Designing a Nanobody Against a PilZ Domain-Containing Protein

A binder at this site has to cover nonpolar side chains that are interspersed with charges of both signs, along a helix and its neighboring loops. Burying the nonpolar surface is favorable, but burying a charge without a partner is costly. The target is a PilZ domain-containing protein from Acidobacteriota, possibly a single domain of it, and the binder is a nanobody (VHH).

Target sequence: MSERKIRAYVDIPTHLGPDVTMNQTITNISLSGCLVITGTQLNVGSTLSLSIPVSGGKLLRLKGRVVREHRQDGYGIGFEEMPDKDRRELALLIAETDERELT

Starting nanobody: QVQLVESGGGLVQPGGSLRLSCVASGFTFRFYVTNWFRQAPGKEREFVAGVYSRYDIDYYADSVKGRFTVSRDDAKNTVYLQMNSLKPEDTGVYYCKRSSDDGSIELWGQGTQVTVSS

In silico complex, binder last:
């Protein structure tokens, strides 16, 4: 199983101030979820947003829910419902990680 | 055994059509992604078209939109790539890749050659 590493902005809601935005590595991205590696403690069941740079200078914004802790400082994220347009963009992003030169 | 096999490639004149098949055997996924890629000699492998079965969504590279169509026959565990209005730049080895919905299992086929030449 190949591991896809992508840089993304992760927005974590706070109760007392503006949301915290962190530039984190996400891995194992699929159409249903990903793994976020962070030193910030997240609560299972909480929601967050991911903003992933895609071609054309755009950001793909995904909403997710923390569904499990993973080992030391990783968290499994399940993606919430998204419009078909965003689902297609995510599918294209994943497919593009499989492009490579074979020389 | 578990495998994914492409077929249907061949030599065709510009403007012609081919239909590729991507047959999975020895496994099934309830929901899956199948993506088609192609590679010409000396070039990077490039995405062509794909389908996500969970929402019945198909998607295409800009270079093939309107000419290629992905379809599926789940009873035969097969995904098709219908290629119409073929151009010399469509020449290459075509590969399919099938993944489970969560990406935990991924398989590549070995490829089928498509040559578009007068």
């Amino acid at each position: 199983m190949s591991e896809r590493k992508i840089r993304a902005y992760v927005d974590i809601p706070t109760h007392l101030g503006p949301d915290v935005t962190m530039n984190q590595t996400i891995t194992n991205i699929s159409l249903s979820g990903c793994l976020v590696i962070t030193g910030t403690q997240l609560n299972v069941g909480s929601t967050l947003s991911l903003s992933i740079p895609v071609s054309g200078g755009k950001l793909l914004r995904l909403k997710g829910r923390v569904v499990r802790e993973h080992r030391q400082d990783g968290y499994g994220i399940g993606f919430e419902e998204m419009p078909d347009k965003d689902r297609r963009e995510l599918a294209l992003l994943i497919a593009e990680t499989d492009e490579r030169e074979l020389t | 055994q578990v495998q994914l096999v492409e077929s249907g490639g061949g030599l065709v004149q510009p403007g012609g059509s081919l239909r590729l098949s991507c047959v999975a055997s020895g496994f099934t996924f309830r929901f899956y992604v199948t993506n088609w890629f192609r590679q010409a000699p000396g070039k990077e492998r490039e995405f062509v078209a794909g389908v996500y079965s969970r929402y019945d969504i198909d998607y295409y590279a800009d270079s093939v939109k309107g000419r290629f169509t992905v379809s599926r026959d789940d009873a035969k565990n097969t995904v098709y790539l219908q290629m119409n209005s073929l151009k010399p730049e469509d020449t290459g080895v075509y590969y399919c890749k099938r993944s489970s919905d969560d990406g935990s299992i991924e398989l590549w086929g070995q490829g089928t050659q498509v040559t578009v030449s007068s």

All structures here are computed, and so is every verdict on whether a mutation strengthens, weakens or maintains binding; nothing is measured. Numbering runs sequentially along each chain and follows no antibody scheme. Mutations are always in the binder. Each candidate is built from and compared with the working design, the best so far, which is initially the starting nanobody.

1. What does Asp102Leu do in CDR3? Prediction: The candidate underperforms by a wide margin in silico. Asp102 makes a hydrogen bond, involving backbone, with target Ser30, whereas the leucine variant has no reliable binding pose. A bulky nonpolar group may suit this polar spot poorly.

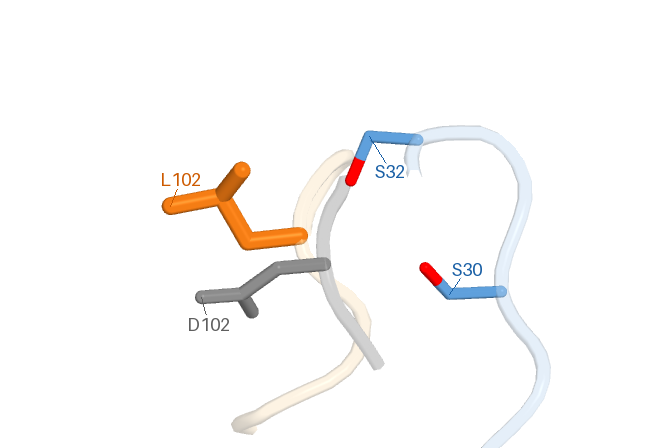
Asp102Leu near target Ser30 and Ser32, with the old side chain gray, the new one orange and target residues blue. Each close-up shows one of several predicted models, with close polar atoms joined by dashes; the text goes by what most predictions agree on, which may be fewer bonds.

2. How do Tyr55Glu in CDR2 and Gly103Pro in CDR3 fare together? Prediction: The pair badly underperforms in silico. Tyr55 rests against target Arg87, and Gly103 grazes target Met1 and Ser30. The candidate cannot be placed with confidence. Either losing the ring or stiffening CDR3 with proline could be responsible.

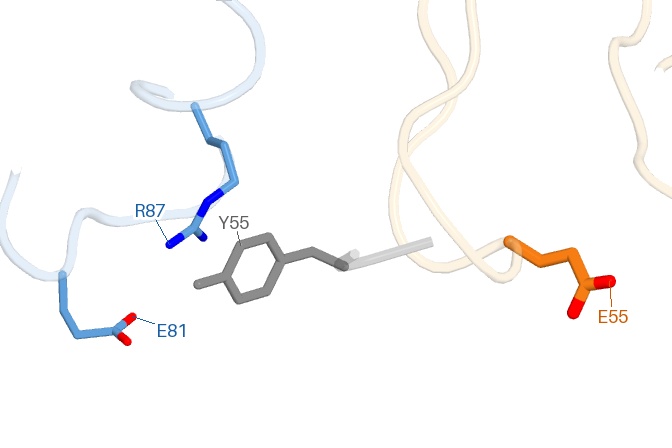
Tyr55Glu, overlaid on the earlier pose, with target Glu81 and Arg87.

3. What follows from Ile57Trp with Gly103Tyr? Prediction: In silico, this candidate falls far short of the working design. Ile57 in CDR2 nestles against target Asp84, Arg87 and Arg88 on the helix, while Gly103 makes little contact. No dependable pose emerges, and either large ring might crowd the interface.

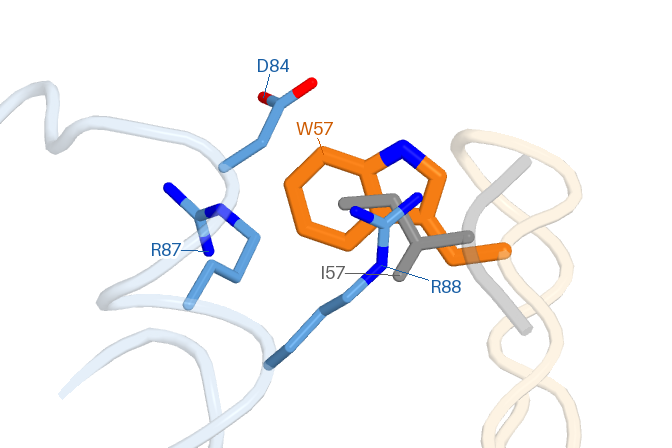
Ile57Trp with target Asp84, Arg87 and Arg88.

4. What is the effect of Asp102Thr plus Gly103Asp? Prediction: It underperforms heavily in silico. These mutations move a negative charge one step along CDR3, altering both the residue bonded to target Ser30 and the flexible glycine beside it. The pose becomes uncertain, and their effects cannot be separated.

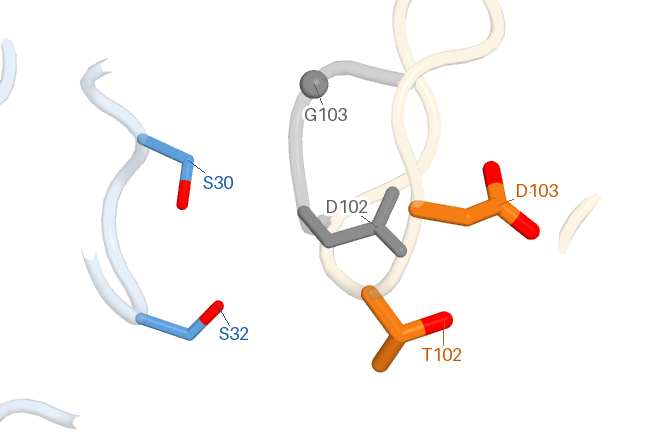
Asp102Thr and Gly103Asp with target Ser30 and Ser32.

5. How does Asp101Met combine with Glu106Asp in CDR3? Prediction: The combination strongly underperforms in silico. Asp101 lightly touches target Ser30, Leu31 and Ser32, and Glu106 forms a salt bridge with target Arg4. The new geometry is unresolved. A shorter acid may not reach Arg4, though losing the charge at 101 could also matter.

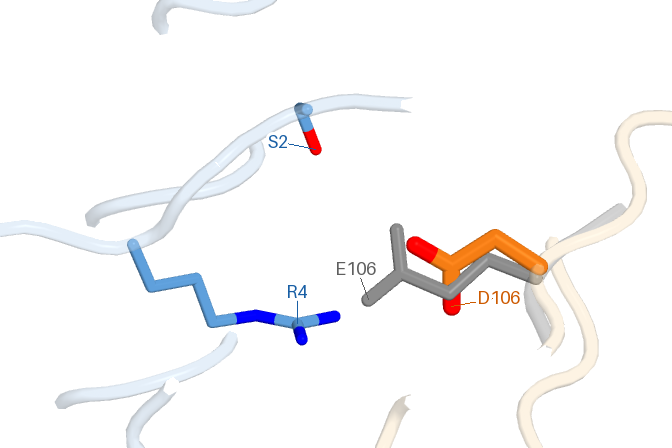
Glu106Asp with target Ser2 and Arg4.

6. What happens with Asp102Glu and Ser104Gln? Prediction: The candidate underperforms in silico. Both CDR3 side chains grow longer, one where aspartate bonds to target Ser30 and one where serine brushes target Met1. Without a trustworthy pose, neither can be singled out.

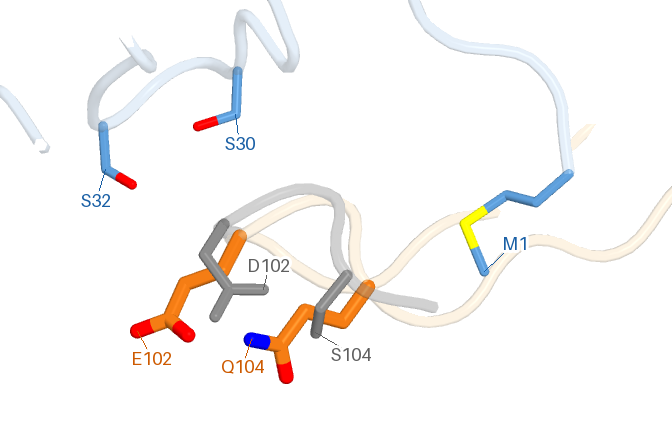
Asp102Glu and Ser104Gln with target Met1, Ser30 and Ser32.

7. What does Gly103Glu do alone? Prediction: A large drop follows in silico. Glycine only skims target Met1 and Ser30, and the glutamate variant finds no convincing pose. An added acid may be unwelcome in a loop that already carries several.

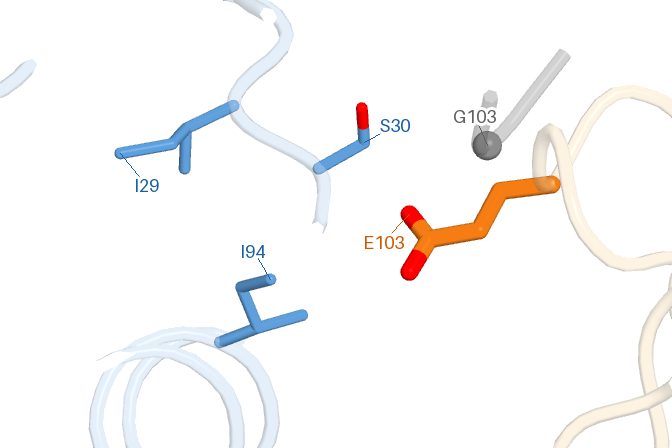
Gly103Glu with target Ile29, Ser30 and Ile94.

8. How does Ser104Gly fare? Prediction: It underperforms the working design in silico and leaves the pose in doubt. The faint contact between Ser104 and target Met1 hardly explains this. A second consecutive glycine may make CDR3 too mobile.

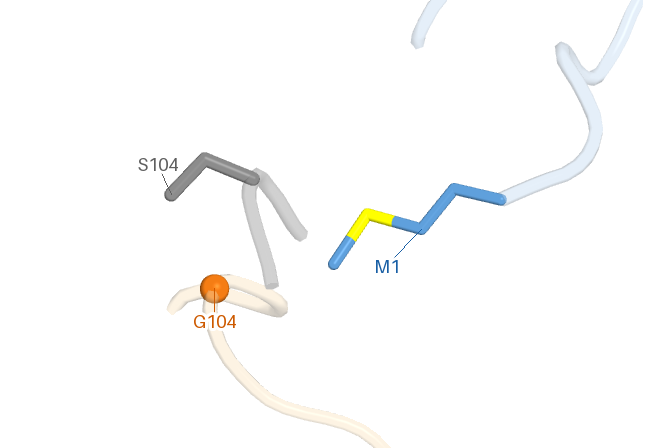
Ser104Gly with target Met1.

9. What comes of Tyr52Arg with Tyr55Phe in CDR2? Prediction: In silico, the pair underperforms severely. Tyr52 lies against target Leu31 and Arg87, and Tyr55 also meets Arg87. No firm pose remains. A positive charge next to that leucine and arginine is a plausible liability, but it is not tested alone.

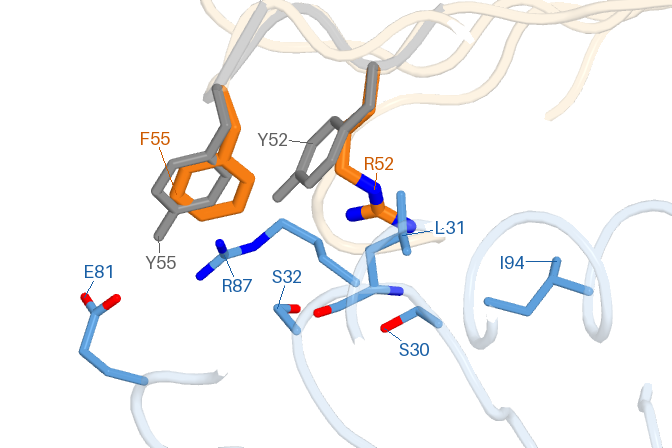
Tyr52Arg and Tyr55Phe, overlaid on the earlier pose, with target residues including Leu31 and Arg87.

10. What is the result of Tyr59Trp in CDR2? Prediction: The working design far outperforms this candidate in silico. Tyr59 covers target Ala91 and Leu92, a nonpolar patch on the helix. The tryptophan variant has no reliable placement, perhaps because the larger ring does not fit there.

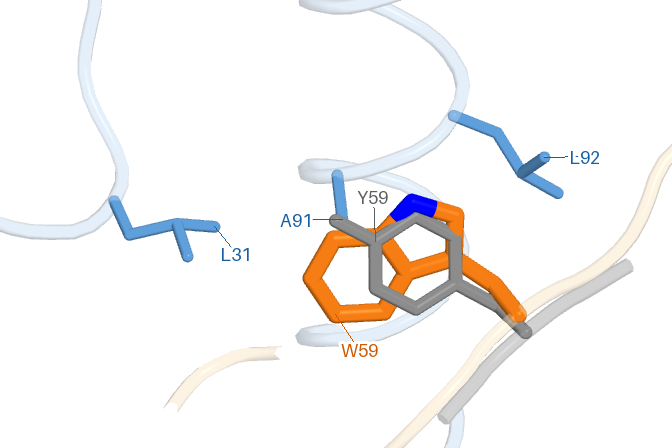
Tyr59Trp with target Leu31, Ala91 and Leu92.

11. What does Gly103Arg do? Prediction: It outperforms in silico and becomes the working design. Where glycine made only glancing contact, arginine packs against target Arg4, Ser30 and Ile94. It also hydrogen bonds to target Thr97 and the backbone of target Ile29, and forms a salt bridge with target Asp98. Elsewhere, binder Lys97 gains a salt bridge with target Glu101.

The gains apparently outweigh the costs: Arg103 sits near the positive target Arg4, binder Glu106 comes close to the negative target Asp98, and binder Asp102 loses its bond to target Ser30.

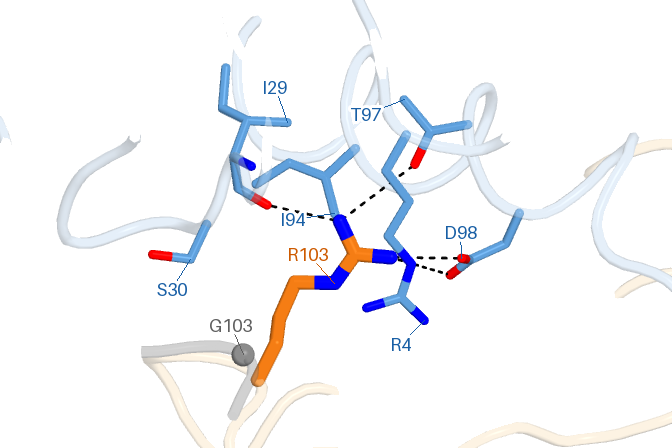
Gly103Arg with target Arg4, Ile29, Ser30, Ile94, Thr97 and Asp98.

12. With Arg103 in place, how does Tyr52Leu fare? Prediction: This candidate outperforms in silico, and Leu52 is carried forward. In the working design, Tyr52 packs only against target Leu31. Leucine keeps that contact and adds target Arg87 and Ala91, while binder Asp101 also settles against Leu31. A compact nonpolar side chain seems to let the surfaces fit more closely.

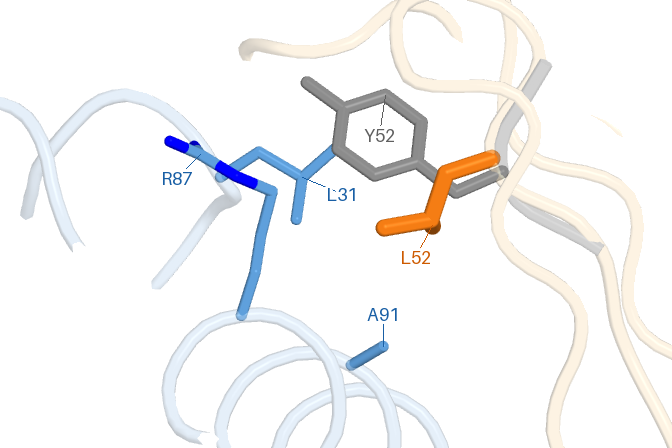
Tyr52Leu with target Leu31, Arg87 and Ala91.

13. What is the effect of Asp102Ser? Prediction: The candidate roughly matches the working design in silico and is not adopted. Aspartate and serine both just brush target Ser30 and Ser32. The charge at 102 therefore appears dispensable in this background, at least when the replacement is small and polar.

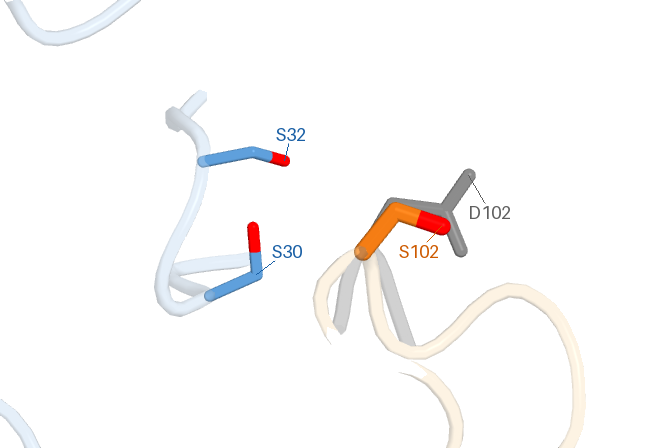
Asp102Ser with target Ser30 and Ser32.

14. What follows from Lys97Thr and Arg103Leu in CDR3? Prediction: Together they underperform drastically in silico. Binder Lys97 forms salt bridges with target Asp98 and Glu101, and Arg103 also pairs with Asp98. The candidate has no credible pose, plausibly because both positive partners for this acidic patch are removed at once.

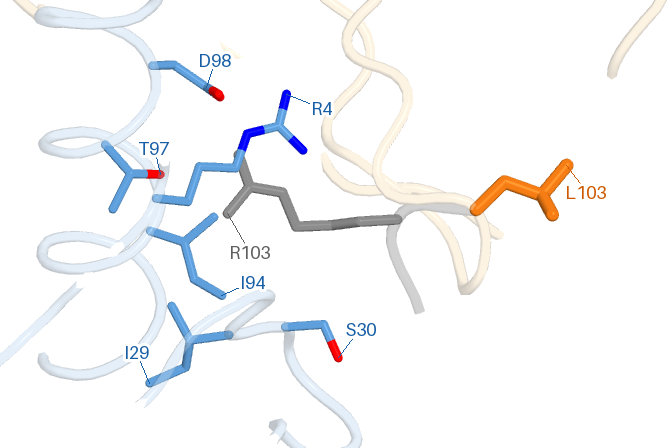
Arg103Leu, overlaid on the earlier pose, with target Arg4, Ile29, Ser30, Ile94, Thr97 and Asp98.

15. How do Asp58Gln in CDR2 and Asp102Thr fare? Prediction: They fall well below the working design in silico, a large loss. Asp58 makes a hydrogen bond, involving backbone, with target Arg88, while Asp102 has only slight contact with target Ser30 and Ser32. The pose is undetermined. Either losing an acid near Arg88 or adding a branched side chain at 102 could contribute.

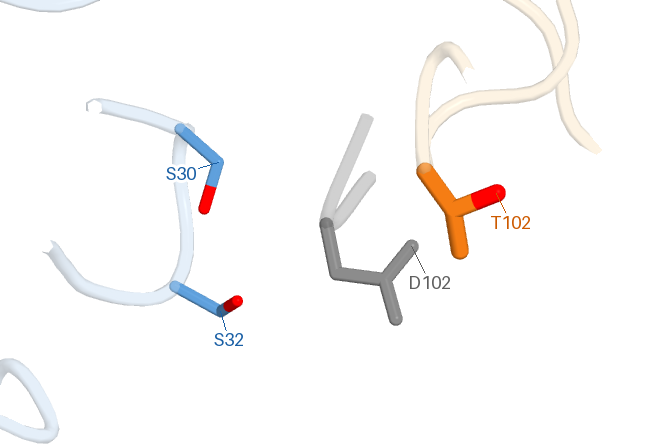
Asp102Thr with target Ser30 and Ser32.

16. What happens with Arg103Asp? Prediction: In silico, it underperforms by a long way. Aspartate holds no stable target contact, so the packing, hydrogen bonds and salt bridge of arginine all disappear. Binder Phe47, Lys97 and Asp101 also lose contacts with target Glu99, Glu101 and Leu31, respectively. A short acid probably lacks the reach and has the wrong charge for target Asp98.

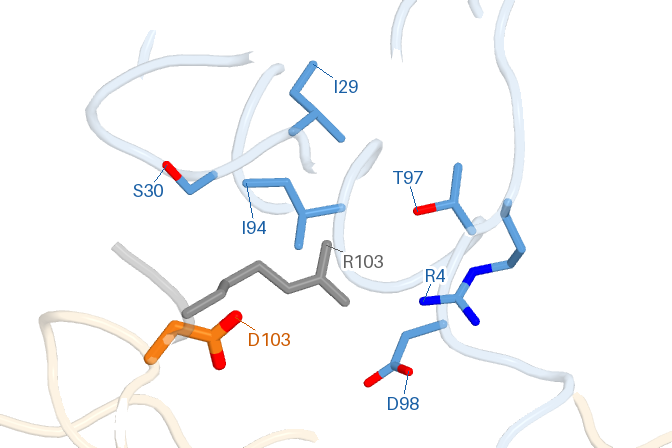
Arg103Asp with target Arg4, Ile29, Ser30, Ile94, Thr97 and Asp98.

17. What does Asp101Asn do? Prediction: The candidate markedly underperforms in silico, with a large drop and no secure pose. Binder Asp101 packs against target Leu31, and their backbones share a hydrogen bond. Asparagine could in principle do both, so these contacts do not explain the result. The negative charge may matter.

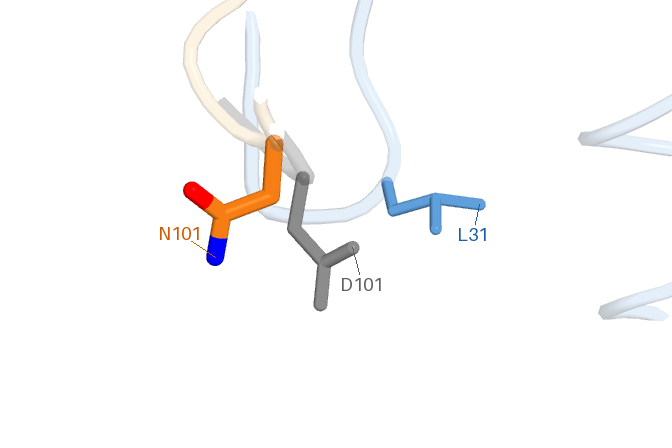
Asp101Asn, overlaid on the earlier pose, with target Leu31.

18. What is the result of Arg103Ile? Prediction: It greatly underperforms in silico. Of arginine's contacts, isoleucine keeps only the packing against target Ser30, and binder Lys97 loses its salt bridge with target Glu101. Nonpolar bulk apparently cannot replace a long side chain with a charged, hydrogen-bonding tip.

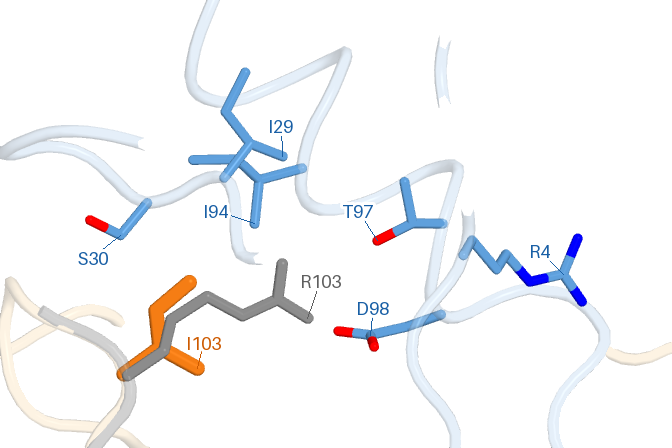
Arg103Ile with target Arg4, Ile29, Ser30, Ile94, Thr97 and Asp98.

19. How does Tyr55Trp combine with Asp101Glu? Prediction: The pair outperforms in silico, and both mutations enter the working design. Trp55 still lies against target Arg87 but lacks the hydrogen bond that tyrosine makes to it. Binder Glu101 retains the charge, the packing and the backbone bond with target Leu31. Target Glu101 loses both its salt bridge with binder Lys97 and its unfavorable proximity to binder Glu106. The contacts do not clearly explain the gain, and neither mutation can be credited alone.

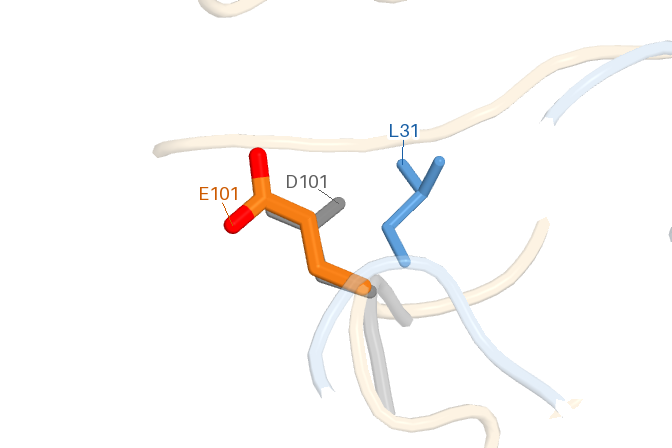
Asp101Glu with target Leu31.

The best design overall is candidate 19, carrying Tyr52Leu, Tyr55Trp, Asp101Glu and Gly103Arg. It far outperforms the starting nanobody in silico, and its interface is predicted with confidence.

Final nanobody: QVQLVESGGGLVQPGGSLRLSCVASGFTFRFYVTNWFRQAPGKEREFVAGVLSRWDIDYYADSVKGRFTVSRDDAKNTVYLQMNSLKPEDTGVYYCKRSSEDRSIELWGQGTQVTVSS

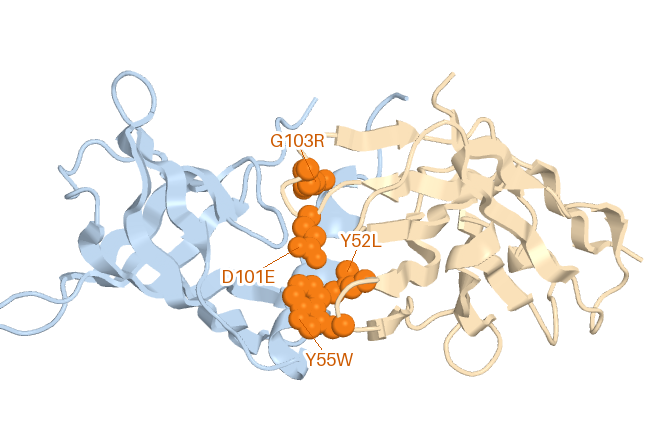
The final complex, with the target pale blue, the binder pale orange and side chains that differ from the start shown as orange spheres.

What does this target want from a binder? In CDR3, the predictions favor arginine at 103, reaching target Ile29, Thr97 and Asp98. They also favor an acidic residue at 101 beside target Leu31. Binder Lys97 and Glu106 supply salt bridges to target Asp98 and Arg4, although neither is varied alone. Position 102 accepts aspartate or serine.

In CDR2, the predictions favor a compact nonpolar leucine at 52 against target Leu31 and Ala91, and tyrosine at 59 over target Ala91 and Leu92. The best design also sets an aromatic ring at 55 against target Arg87, with Ile57 and Asp58 beside target Arg88. Framework residues Phe37, Phe47 and Trp108, never mutated here, cover the end of the target helix, while binder Glu44 and Arg45 engage the stretch that follows.

The predictions disfavor acids or isoleucine at 103, asparagine at 101, leucine at 102, glycine at 104 and tryptophan at 59, each of which lowers computed binding on its own.